Researcher: The surface to be covered is a patch of loops and strands around the C-terminal tyrosine of UbiE, the ubiquinone/menaquinone biosynthesis C-methylase from Carnobacteriaceae.

The target sequence is: MTRKSSKLVPALRFRCLTVLYDPLMKWAQEETFKNRFIAQAELLPEQRVLDVGCGTGTLALMLKDTQPRATVMGLDADPEVLKLAQKKAQNSNIDISFHQGLSSHLPFDAAVFDHVFSSLLFHHLTLEMKHKTLQEAFRVLAPGGSLHILDFDKPQSFWMRLAFYPVQVLDGFETTRNHVTGILLEALREEGFEDIHETNQFNTIVGTVHMYSANKPY

The starting 67-residue minibinder is: MTPAEQLARLPPIDGLTFEEFVAWFREVMAGGASREERREARATAKKWQRRANRLGITPAQFAALLR

Backbone model:
Amino acid sequence: MTRKSSKLVPALRFRCLTVLYDPLMKWAQEETFKNRFIAQAELLPEQRVLDVGCGTGTLALMLKDTQPRATVMGLDADPEVLKLAQKKAQNSNIDISFHQGLSSHLPFDAAVFDHVFSSLLFHHLTLEMKHKTLQEAFRVLAPGGSLHILDFDKPQSFWMRLAFYPVQVLDGFETTRNHVTGILLEALREEGFEDIHETNQFNTIVGTVHMYSANKPY
Amino acid sequence: MTPAEQLARLPPIDGLTFEEFVAWFREVMAGGASREERREARATAKKWQRRANRLGITPAQFAALLR
């Protein structure tokens, strides 16, 4: 009889540790690329920042936390997520204004913002809507201002796509397919941005995250 | 006084007067400069733009001085 009661106890203990370890690794990766995304803007005091497609306001809150003297605004088309974003900001005593609107028709004057951020928005847009959104971002940026795009893209590895089928269903195949790095970079160029480049990328368990930067000319 | 004259009277940033900065910025943006040099030129431009803002010079006026 080769069985010991201690075999069951160690396996249960180590499985509990394994479960806790996996969330910590995922959290550390997300913190790293979110911090790098914000850091690439090198926010200065009194700069004006727009988060287009802000959702529940997570990035907008992080931007304001990173530079408390910046003016941060969030925009989303969905009034229900904006209610959550406003509540989060109020509960944290963080001064962020939230606006309902479409990324293709921003309710702001030309040349207002020093930075425009877009997180996980463009992969949902058709090519036509990508161009309209870039046109509006370009319009509201001040000369010399910067556009920052963080977006989820499928890894080119066939095996990673198979392993993450449920994620692909949630993202939508049609809109995700239209978000190809070359298509976005060409659209940025066509809409008048300069200094266009990929600043970083991270492979995650659910796909590849790409970061881009582009500048409005002076 | 013009916006250019107002900025030209200010102390240098990183060892460059405003006129020297503009000449350097234009040369860098004309092409051939490294990505790092373009980033540094734009970072210095942001420092001058903050001074311009304090003087009431609009972003559009400041951008026109760099073209």

How do they meet?

Modeller: Binder F25, A45, F62, A63, L66 and R67 gather around target Y218, while binder R38 and R42 form salt bridges with an acidic loop. All structures and outcomes here are computed, so experiments could show something different.

Researcher: Take that as the baseline, to be replaced whenever a variant beats it. Would ordering F25Y with R42L give me a better binder?

Modeller: No, a worse one is predicted. In the baseline, binder F25 rests against target Y218, and binder R42 pairs with target E194 and D195. Leucine cannot make those salt bridges, but the variant's placement is uncertain, and neither substitution can be blamed alone.

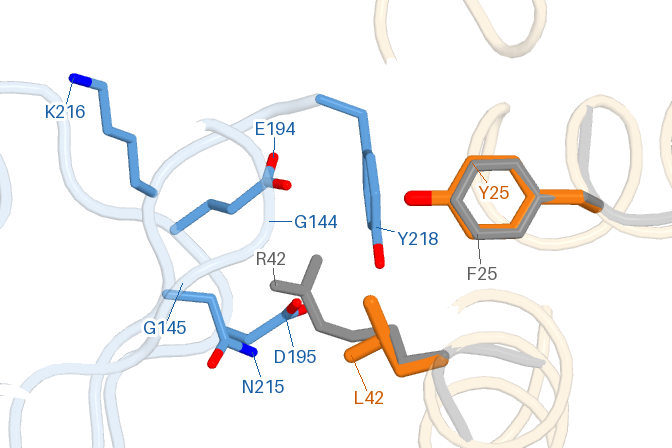
R42L and F25Y laid onto the earlier pose near target E194, D195 and Y218, with old side chains gray, new ones orange and target residues blue. Each close-up shows one of several predicted models, with close polar atoms joined by dashes; the description keeps to bonds found in a majority of the models.

Researcher: Should Q49M be avoided?

Modeller: On this baseline, yes: predicted binding drops sharply. Binder Q49 only grazes target P143 and Y218, and the variant has no reliable pose, so the contacts don't explain the loss.

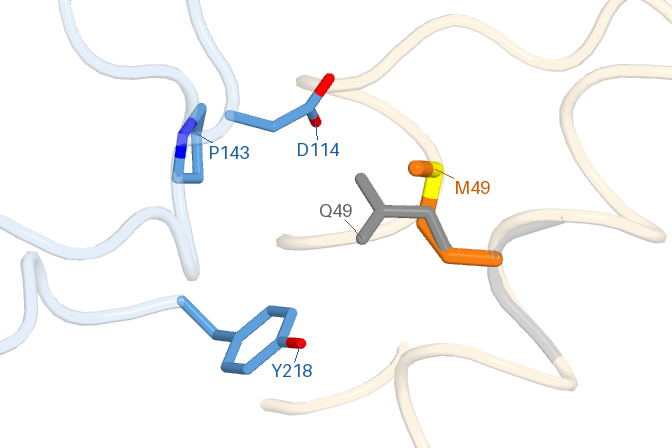
Q49M laid onto the earlier pose, near target D114, P143 and Y218.

Researcher: I need a binder at least as good as the baseline. Does R38V with A63K clear that bar?

Modeller: No, it is predicted to fall far short, with no dependable placement. Valine cannot keep binder R38's salt bridge to target D195, and lysine may crowd target P143 and Y218 where alanine fits. Either could be responsible.

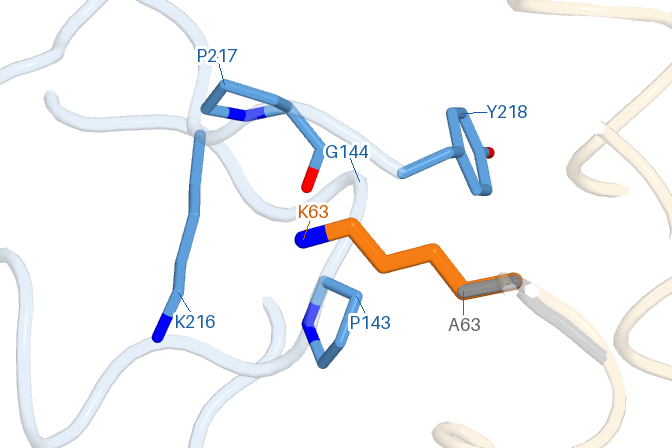
A63K laid onto the earlier pose, near target P143 and Y218.

Researcher: My colleague thinks R42K with P59E binds more poorly than the baseline. Is that true?

Modeller: The prediction agrees, by a wide margin. Lysine may not reproduce binder R42's bonds to target G144, E194 and D195, while P59E puts a charge near target A142 and P143. Without a trustworthy pose, both explanations are conjecture.

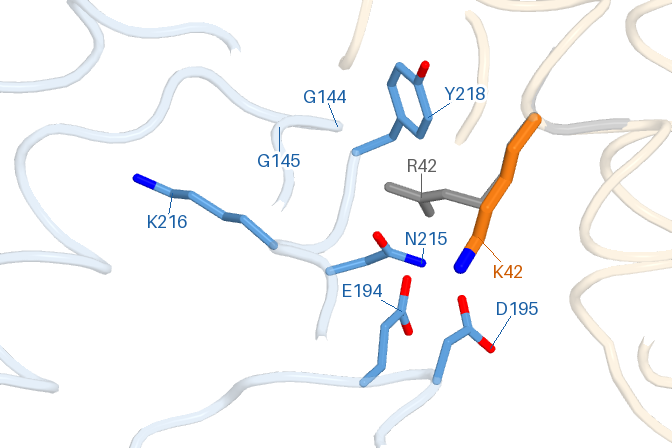
R42K laid onto the earlier pose, near target G144, E194 and D195.

Researcher: What does N53R do to affinity?

Modeller: It raises predicted affinity greatly and enters the baseline. The asparagine has no lasting contact, whereas arginine forms a salt bridge with target D114 and a hydrogen bond to the target E46 backbone. Its reach and charge apparently outweigh repulsion from nearby target R48. Binder K46 also gains a hydrogen bond to target S146, and binder R54 a salt bridge to target E46.

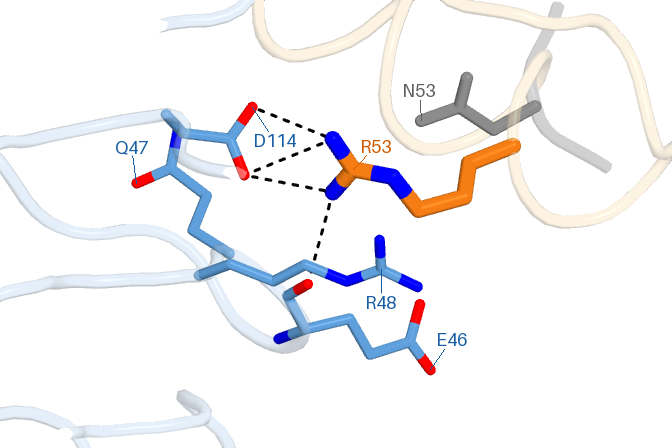
N53R beside target E46, R48 and D114.

Researcher: Is R54E deleterious to binding?

Modeller: No, it is modelled as neutral, and R54 stays. Glutamate gives up the salt bridge to target E46, which suggests that this pairing contributes little.

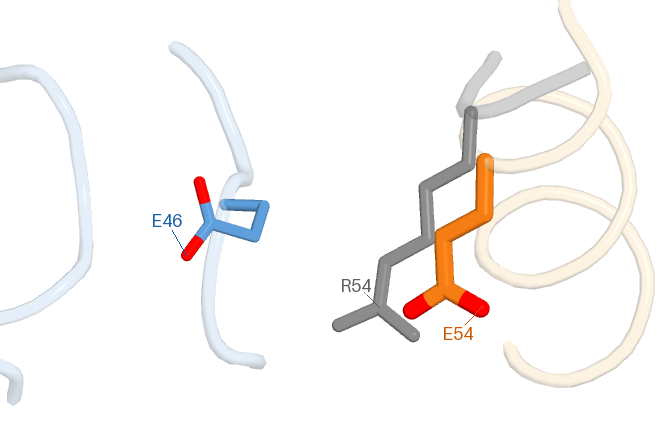
R54E beside target E46.

Researcher: Would ordering R35H give me a better binder?

Modeller: Yes, a better one is predicted, and H35 is carried forward. Arginine simply lies against target H197. Histidine keeps that contact and adds a hydrogen bond, which may help in this setting.

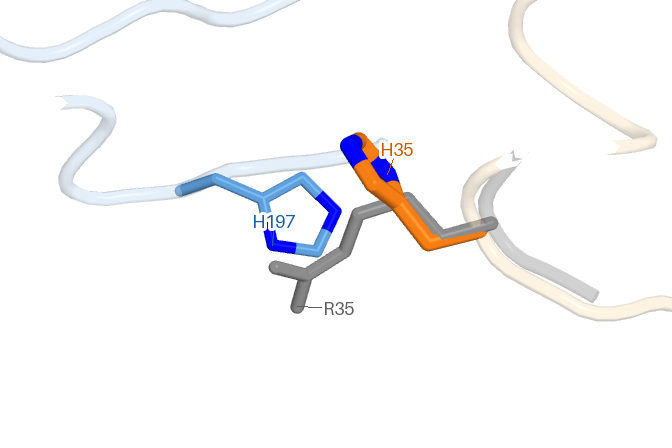
R35H beside target H197.

Researcher: Should I avoid R53Y?

Modeller: Yes, computed binding drops. Tyrosine touches target L44 and hydrogen-bonds to target D114, but lacks arginine's salt bridge and its bond to the target E46 backbone. The pose shifts too: binder K46 gains hydrogen bonds, while binder F25 leaves target Y218 and binder H35 leaves target H197. A positive charge seems to suit this spot better.

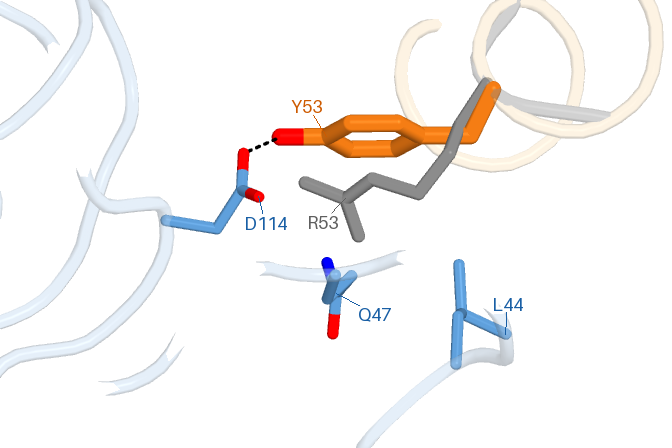
R53Y near target L44, Q47 and D114, with the old binder laid onto the new pose.

Researcher: Does A43Q with R50L at least match the baseline?

Modeller: Yes, it surpasses it in the prediction, and both are kept. Binder A43 hardly reaches target E42, whereas glutamine lies against it and bonds to its backbone. Binder R50 bonds to target P45 and E46 but sits near the like-charged target R69. Leucine instead nestles against target L44, E46 and Q47. Nearby, binder K47 now meets target L44, and binder Q49 bonds to the target P143 backbone. Better packing and less repulsion are plausible, though the credit cannot be divided.

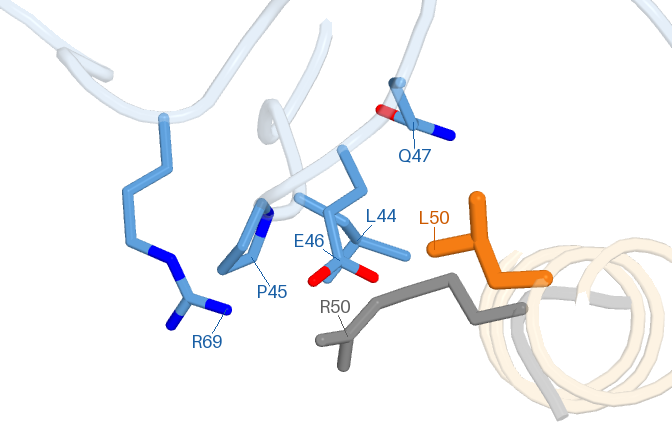
R50L among target L44, P45, E46, Q47 and R69.

Researcher: Is my colleague right that K47G weakens binding?

Modeller: No, predicted binding is comparable, and the baseline stands. Glycine loses most of the lysine's contact with target L44, so that contact looks dispensable.

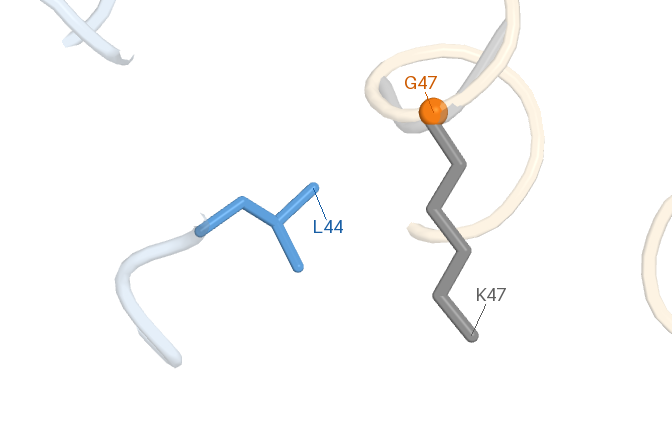
K47G beside target L44.

Researcher: What does R39K with R42M do to affinity?

Modeller: It leaves predicted affinity about where it is, so neither is adopted. Binder K39 preserves the arginine's salt bridge to target E42. Binder M42 loses the bridges to target E194 and D195 but fits against target G144, N215 and Y218, which may compensate.

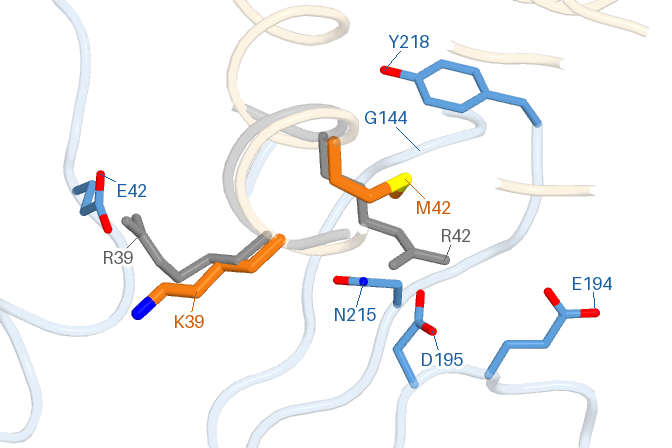
R42M and R39K with target E42, G144, E194, D195, N215 and Y218.

Researcher: Is E27R with H35R deleterious?

Modeller: No, the pair is computed to be neutral, and the baseline is unchanged. Binder position 27 makes no persistent target contact either way, and binder R35 still touches target H197 without the hydrogen bond. That bond may matter less now, or E27R may offset its loss; the contacts don't settle it.

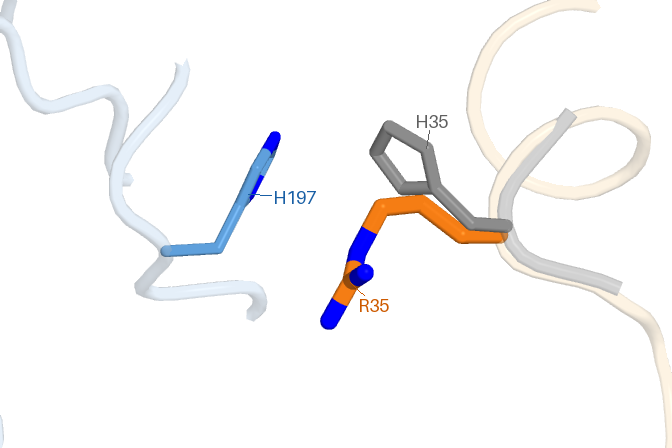
H35R beside target H197.

Researcher: Would ordering Q49M on the present baseline give me a better binder?

Modeller: No, an equivalent one is expected, so Q49 stays. Methionine loses the hydrogen bond to the target P143 backbone and only brushes target D114 and P143. The same substitution is very costly in the starting design, so perhaps the broader interface now cushions it.

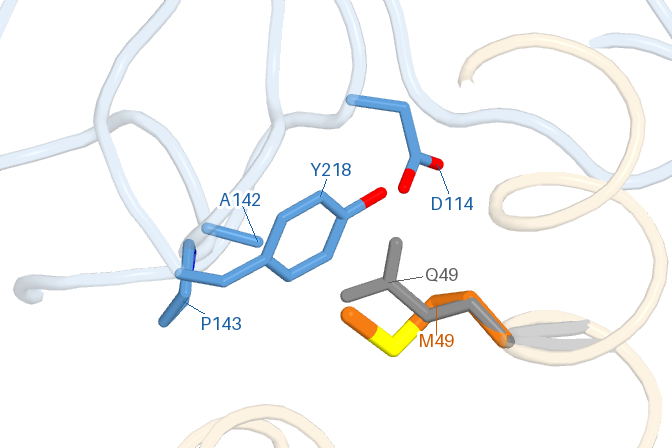
Q49M near target D114, P143 and Y218.

Researcher: Should L50Y with A63Y be avoided?

Modeller: Yes, predicted binding drops steeply. Binder Y50 bonds to target R69 but loses leucine's contacts with target L44 and Q47. Binder Y63 keeps alanine's contacts and bonds to the target P143 backbone, while binder Q49 and P59 lose their hold on that proline. This pair alone cannot show which tyrosine does the harm.

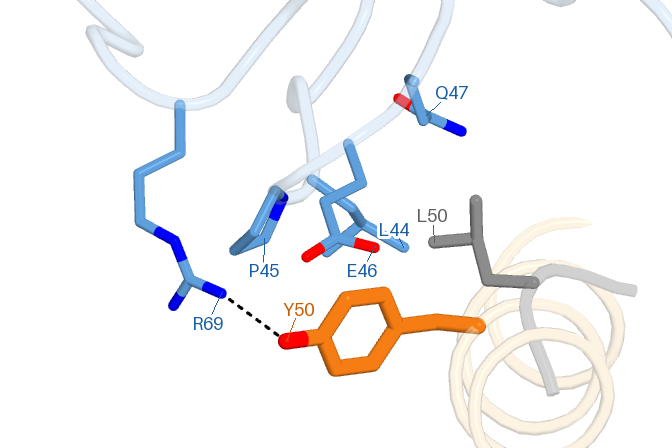
L50Y from the paired variant, among target L44, E46, Q47 and R69.

Researcher: Does L50Y alone meet the bar set by the baseline?

Modeller: No, it is predicted to fall far short, so it can do the damage without A63Y. Tyrosine again trades target L44 and Q47 for a bond to target R69, and binder K47 and Q49 lose contacts too. The larger ring probably cannot settle where leucine does.

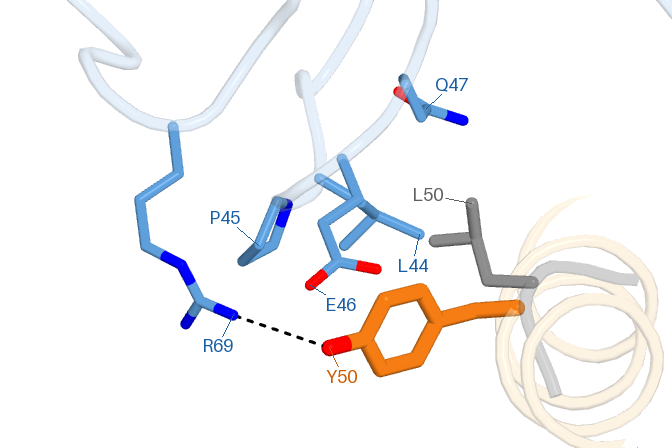
L50Y alone, among target L44, P45, E46, Q47 and R69.

Researcher: My colleague expects L50E to bind more poorly than the baseline. Do you agree?

Modeller: Yes, its modelled binding is far weaker. Of leucine's partners, glutamate keeps only target E46, a like charge, and binder P59 leaves target A111 and P143. As with tyrosine, losing the fit against target L44 and Q47 is a likely cause.

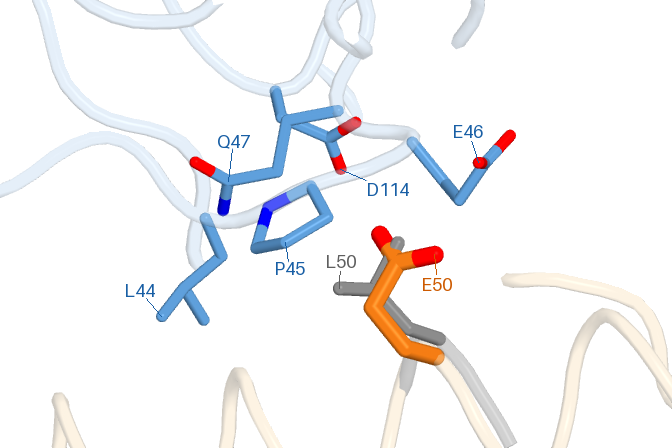
L50E among target L44, E46, Q47 and D114.

Researcher: How does Q43Y affect affinity?

Modeller: Predicted affinity is essentially unchanged, and Q43 stays. Tyrosine loses the backbone hydrogen bond to target E42 but lies against target E42 and L44, apparently an even exchange.

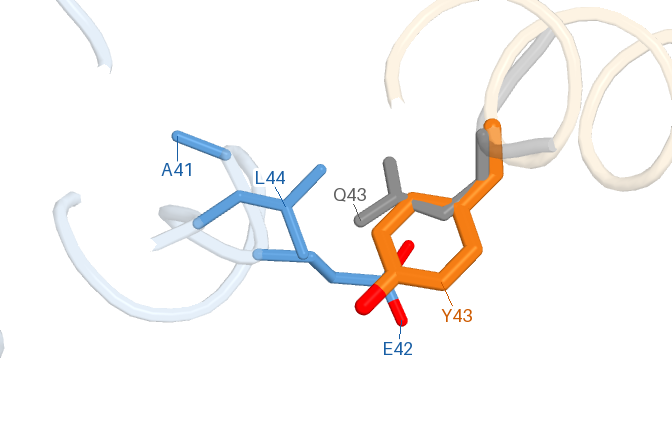
Q43Y beside target A41, E42 and L44.

Researcher: Is R38F with L66Q deleterious?

Modeller: Yes, according to the prediction. Binder F38 touches target D195 without arginine's salt bridge, and binder Q66 offers target Y218 a more polar partner than leucine. Binder H35 also loses target H197, and binder R42 trades its bridge to target E194 for hydrogen bonds to target G144 and N215. Either substitution could account for the decline.

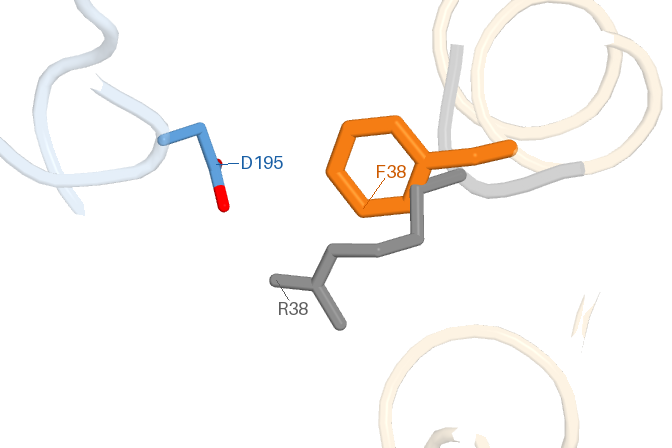
R38F beside target D195.

Researcher: Which variant ranks best overall?

Modeller: The one carrying R35H, A43Q, R50L and N53R. It is predicted to bind far better than the start, with a confidently modelled interface.

Its sequence is: MTPAEQLARLPPIDGLTFEEFVAWFREVMAGGASHEERREARQTAKKWQLRARRLGITPAQFAALLR

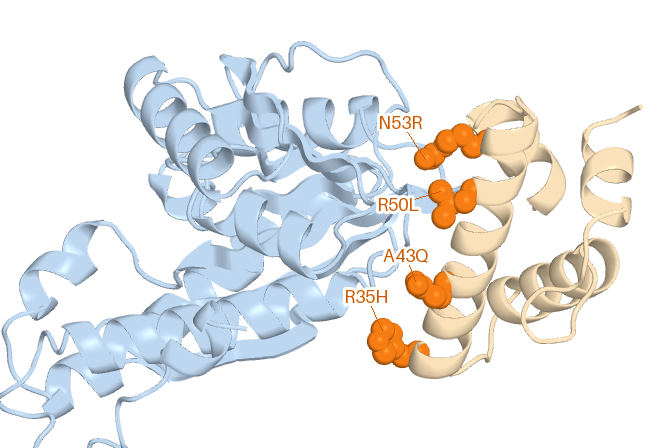
The whole final complex, with the target pale blue, the binder pale orange and the side chains that differ from the start as orange spheres.

Researcher: What does this target want from a binder?

Modeller: The predictions most clearly favor a long, positive side chain at binder position 53, reaching target D114, and a compact hydrophobic leucine at binder position 50, against target L44, E46 and Q47. Binder H35 is favored beside target H197, though its advantage depends on context. The best variant also keeps binder F25, A45, F62, A63, L66 and R67 around target Y218, and binder R38 and R42 at the acidic target E194 and D195 loop, although no variant isolates their contributions.

On the binder, the predictions disfavor tyrosine or glutamate at 50 and tyrosine at 53. Pairs that replace R38 or enlarge A63 also fare poorly, with less certain blame. Positions 43, 47 and 54 look more forgiving, and the stronger baseline tolerates Q49M, or R42M with R39K, but that tolerance should not be assumed in a weaker design.